# Designing a nanobody against a Thiorhodovibrio anti-sigma factor antagonist

The site on this Thiorhodovibrio anti-sigma factor antagonist poses a mixed chemical problem. Its largely helical surface sets leucine, methionine and phenylalanine beside arginine, lysine and glutamate. A binder has to cover the nonpolar groups while compensating any charged or polar group that it takes out of water.

Target sequence: MMPSNGQHLDRNTNSMDILVEKQSDALVFVIKGRLDGSTAPRLQEQLISQLAAAPVVILDCAALDYISSAGLRVLLLATKECKKAKRPFGICNLQNEVQEVFKMSGFSSIIGIFDSREQALEKLVPPA

Starting nanobody: EVQLVESGGGLVQPGGSLRLSCTTSTSVSSFYFVGWYRQAPGKQRELVASILNNGKKNYADSMKGRFTISRDNARNTVFLEMNNLTTEDTAVYYCNAMDDDDDDYVPEYWGQGTQVTVSS

Numbering runs sequentially along each chain, not by an antibody scheme. All structures and binding effects here are computed, and none is measured.

Initially, the binder's CDR1 and CDR2 loops cover the target around M104, S105 and F107, while its aspartate-rich CDR3 lies along target R73, K80 and K84. Each trial alters the parent, meaning the best design so far, and is compared with it.

## Trial 1: D103N/E108K

With D103N/E108K, the predicted affinity for the target falls sharply. In the parent, binder E108 forms a salt bridge with target R73 and a hydrogen bond with target S69, whereas binder D103 only grazes the surface. The variant has no reliable pose. A lysine repelled by the arginine is the likelier cause, though the substitutions are not separated.

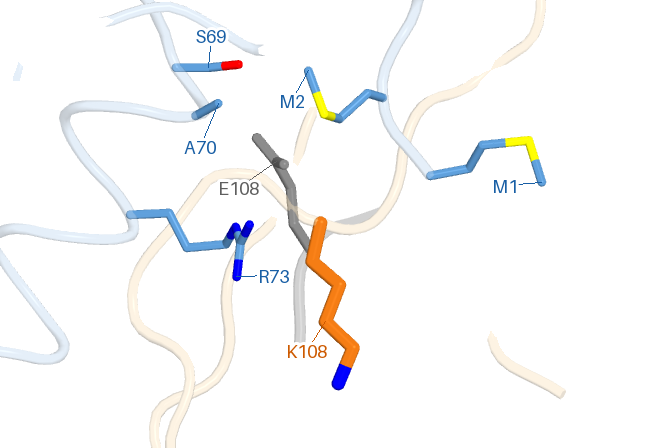
E108K overlaid on the parent's pose near target S69, A70 and R73, with the old side chain gray, the new one orange and target residues blue. Throughout, dashed lines are the polar contacts of just the one model drawn; the text counts only contacts that most of the models share.

## Trial 2: Y109V

With Y109V, the binder is predicted to hold the target about as firmly. Neither side chain makes a lasting contact, which may explain the tolerance. The pose shifts, however, and some packing on target S105, G106 and F107 is lost. The substitution is not kept.

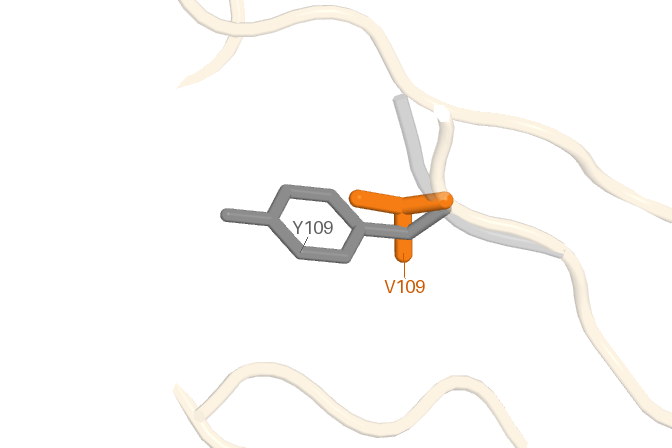
Y109V, with the parent overlaid on the new pose and no target residue near enough to draw.

## Trial 3: Y32R/S50F

Under Y32R/S50F, the modelled interface becomes much weaker. The parent's Y32 rests against target L76, F107 and I110, and its S50 hydrogen-bonds to the target backbone at M104 and S105. The variant cannot be placed with confidence. Arginine would bring charge to a nonpolar patch, and phenylalanine replaces a small hydroxyl with a bulky ring, so either could be responsible.

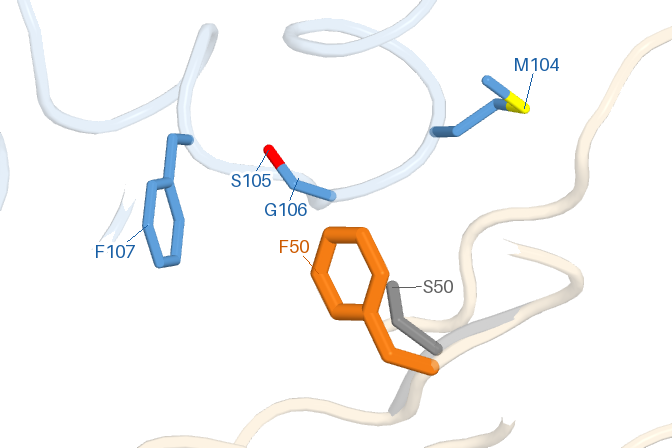
S50F overlaid on the parent's pose beside target M104, S105, G106 and F107.

## Trial 4: S50D

What S50D produces is far weaker predicted binding, with no dependable pose. The binder's serine can donate a hydrogen bond to the target backbone around M104. Aspartate normally cannot, and it would probably leave a poorly solvated charge near carbonyl oxygens.

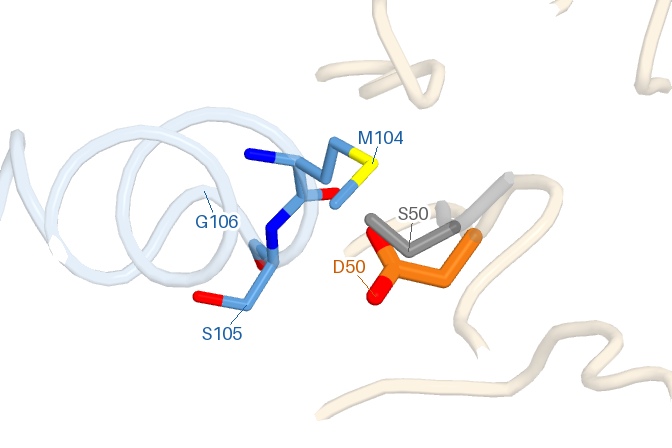
S50D overlaid on the parent's pose beside target M104, S105 and G106.

## Trial 5: Y32R/N58D

For the Y32R/N58D variant, the computed strength of binding shrinks. Both substitutions put charge where a neutral binder residue sat: Y32 against target L76, F107 and I110, and N58 against target M104 and S105. The cost of burying charge is a plausible reason, but no clear pose emerges and neither substitution is tested alone.

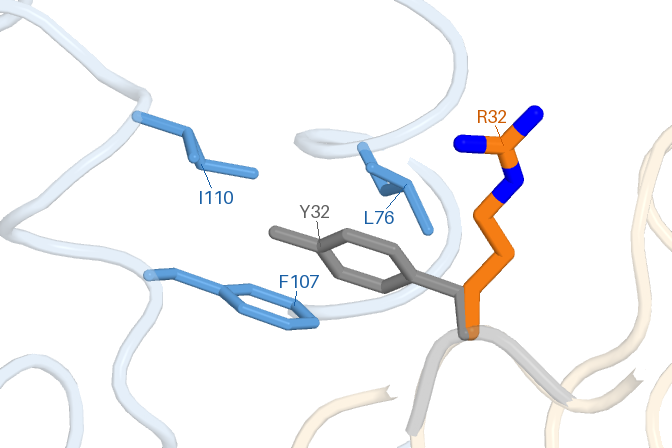
Y32R overlaid on the parent's pose near target L76, F107 and I110.

## Trial 6: S50V/N58Q/D103R

With S50V/N58Q/D103R, the expected affinity drops steeply, and the new contacts cannot be assigned. Valine removes the binder hydroxyl that bonds to the target backbone, glutamine lengthens a side chain beside target M104, and arginine brings positive charge toward target K80 and K84. Any could contribute, although every replacement of binder S50 so far accompanies a large loss.

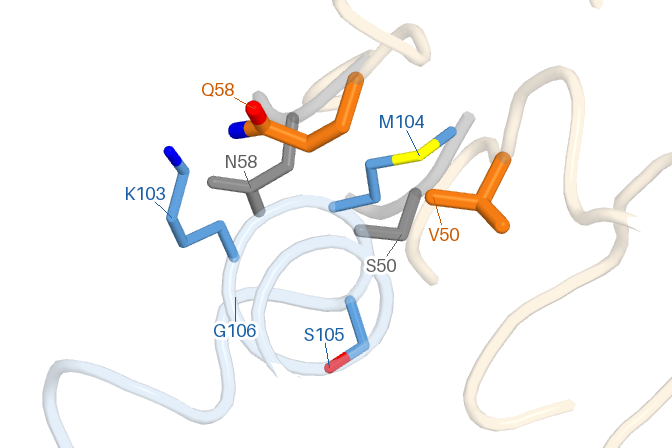
N58Q and S50V beside target K103, M104, S105 and G106.

## Trial 7: E108L

With E108L, the modelled binder holds the target far less firmly and finds no settled pose. Leucine can reproduce neither the salt bridge to target R73 nor the hydrogen bond to target S69. Since even a neutral replacement is so costly, the glutamate's polar contacts appear to matter in their own right.

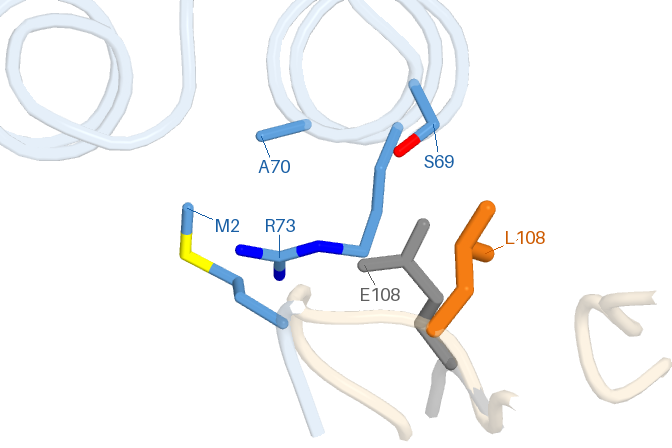
E108L overlaid on the parent's pose near target S69, A70 and R73.

## Trial 8: D103E/Y109P

Under D103E/Y109P, the interface is predicted to become much weaker. The contacts do not explain this: both binder positions are peripheral in the parent, and the variant's placement is uncertain. Proline restricts the backbone and removes an amide hydrogen, so it may distort the base of CDR3.

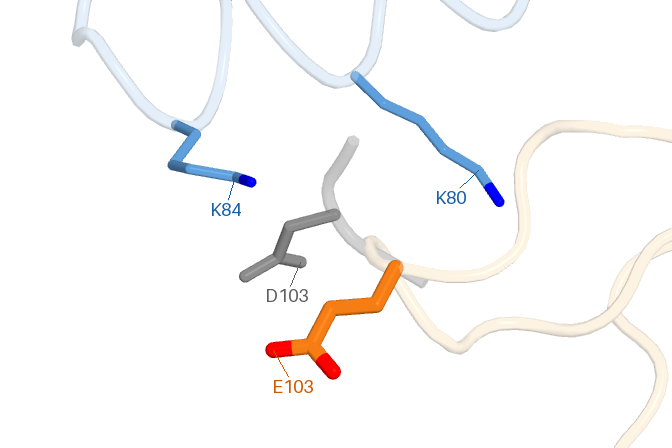
D103E near target K80 and K84.

## Trial 9: Y32F/L52F

Y32F/L52F produces much weaker computed binding, without a trustworthy pose. Binder position 32 keeps the ring that lay against target L76, F107 and I110 but loses its hydroxyl. Binder L52, which touched target G106, becomes bulkier. Lost polarity or crowding could each account for the result. The starting design is still the parent.

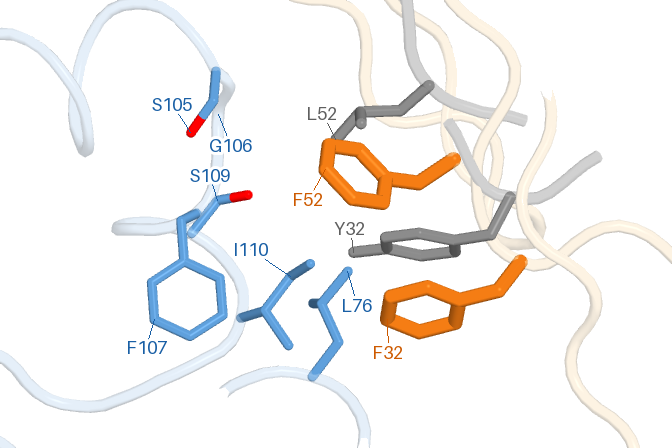
L52F and Y32F near target L76, S105, G106, F107 and I110.

## Trial 10: D103E

For the D103E variant, the predicted strength of binding grows, and it becomes the parent. Glutamate keeps the negative charge and reaches farther, which may suit target K80 and K84, though it only brushes them. Elsewhere, binder Y32 gains a hydrogen bond to the backbone of target G106, while some packing on target L76, S105 and F107 disappears, so the contacts offer no simple explanation. The result points to the proline as the liability in trial 8.

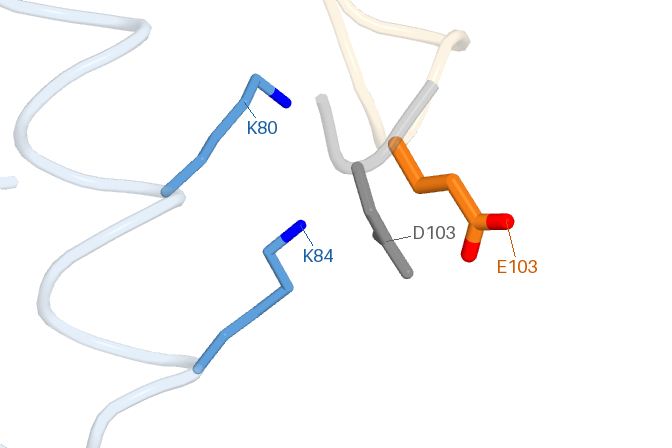
D103E beside target K80 and K84.

## Trial 11: M98L/D102Q

With M98L/D102Q, the modelled affinity stays about where it was, and the parent is retained. Binder position 98 trades contact with target S69 for target R73, while binder Y37 picks up the serine. Binder position 102 keeps its hydrogen bond to target K80, probably because that bond uses the binder's backbone.

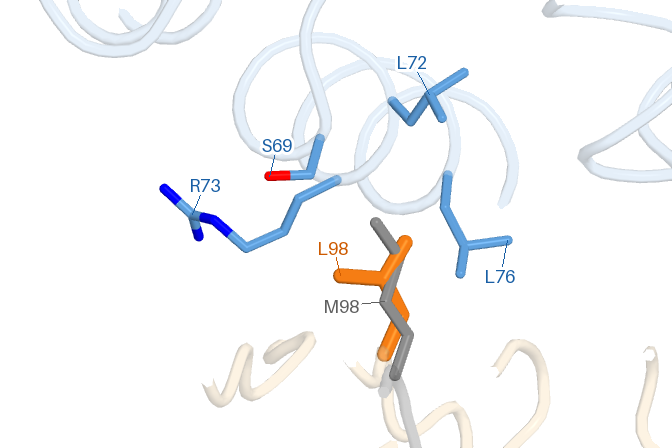
M98L near target S69, L72, R73 and L76.

## Trial 12: N58G

With N58G, the binder is expected to hold the target more firmly, and the substitution is carried forward. The parent's asparagine lies against target M104 and hydrogen-bonds to its backbone. Glycine scarcely reaches that methionine, and binder A60 loses contact with it too. These losses do not explain the gain, though glycine may relieve crowding or backbone strain.

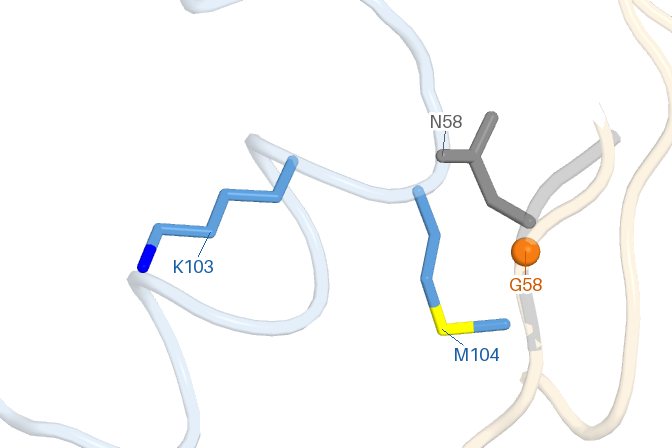
N58G beside target K103 and M104.

## Trial 13: M98L/D100A/D101S

Under M98L/D100A/D101S, the computed interface becomes stronger, giving a new parent. Where binder M98 touched target S69, leucine now nestles against target L72, R73 and L76. Binder position 100 exchanges a salt bridge with target K80 for a hydrogen bond from its own backbone, and position 101 still makes no steady contact. Binder Y32 trades target I110 for L76, and binder Y37 and N96 gain contacts with target S69.

M98L brought no clear gain alongside D102Q, so it cannot take sole credit. Thinning the run of aspartates may reduce repulsion within CDR3 and let the leucine settle.

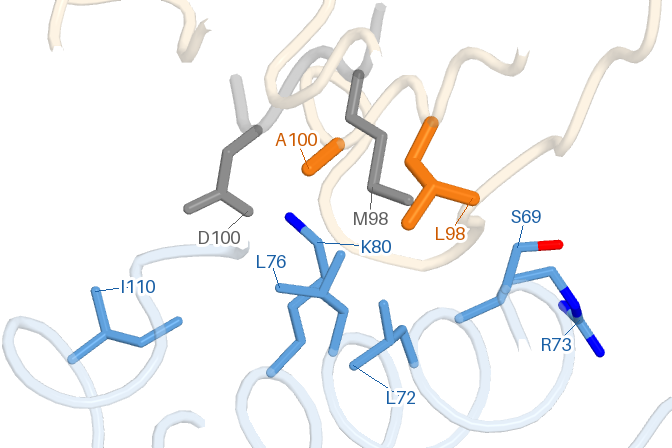
M98L and D100A near target S69, L72, R73, L76 and K80.

## Trial 14: L98G

What L98G yields is far weaker predicted binding, so the leucine stays. Glycine removes the side chain that covered target L72, R73 and L76, and no convincing pose remains. Lost nonpolar packing is the likely cause, perhaps compounded by a floppier loop.

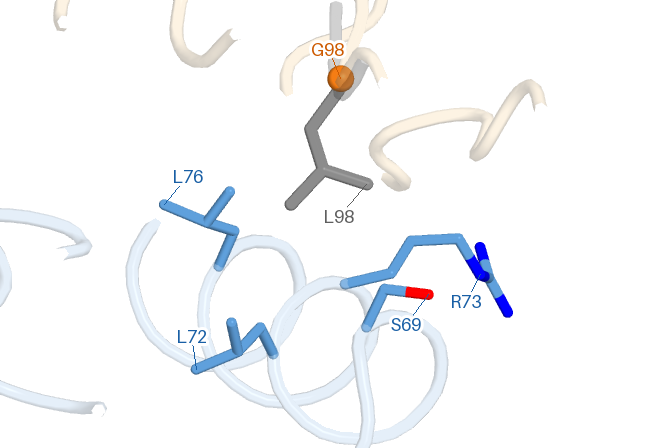
L98G overlaid on the parent's pose near target S69, L72, R73 and L76.

## Trial 15: F33M/P107G

For the F33M/P107G variant, the modelled strength of binding grows, and both substitutions are kept. Binder M33 touches target S105 as phenylalanine did, and binder position 107 has no persistent contact before or after. Binder E108 gains packing against target A70. Added flexibility in the side chain or the loop may improve the fit, but neither effect is isolated.

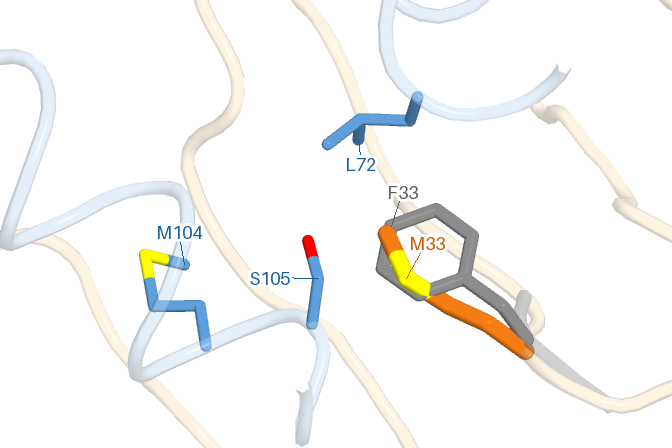
F33M near target L72, M104 and S105.

## The resulting design

The best design overall carries F33M/N58G/M98L/D100A/D101S/D103E/P107G. It is predicted to bind far better than the start, with a confidently modelled interface.

Final sequence: EVQLVESGGGLVQPGGSLRLSCTTSTSVSSFYMVGWYRQAPGKQRELVASILNNGKKGYADSMKGRFTISRDNARNTVFLEMNNLTTEDTAVYYCNALDASDEDYVGEYWGQGTQVTVSS

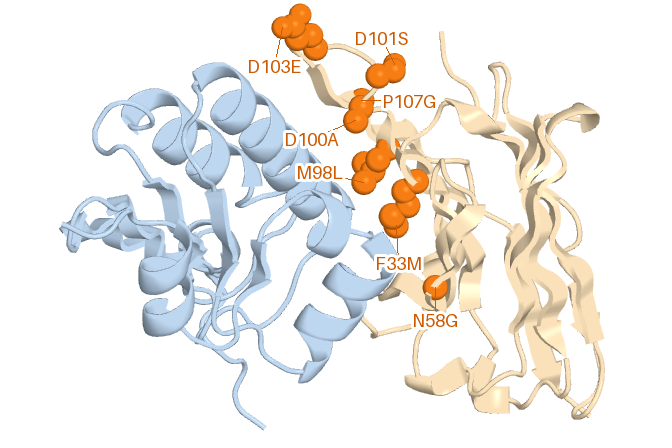
The final complex, with the target pale blue, the binder pale orange and side chains that differ from the start as orange spheres.

## What this target wants from a binder

The predictions most clearly favor three binder residues, each supported by a single substitution: glutamate at 108 facing target S69, A70 and R73; a small hydrogen-bond donor, serine, at 50 against the backbone of target M104; and a nonpolar side chain such as leucine at 98 over target L72, R73 and L76.

They also favor glutamate over aspartate at binder position 103, near target K84, and glycine over asparagine at binder position 58. Binder Y32 combines nonpolar packing with a hydrogen bond to the target backbone and seems worth keeping, although it is only changed in pairs. Binder V106 covers target L76 and L77, and binder D104 pairs with target K84, but neither is varied.

The predictions argue against removing or reversing the binder's charge at 108, putting charge at 50 and stripping the side chain from 98. Less directly, they discourage bulk at 50, arginine at 32 and proline at 109.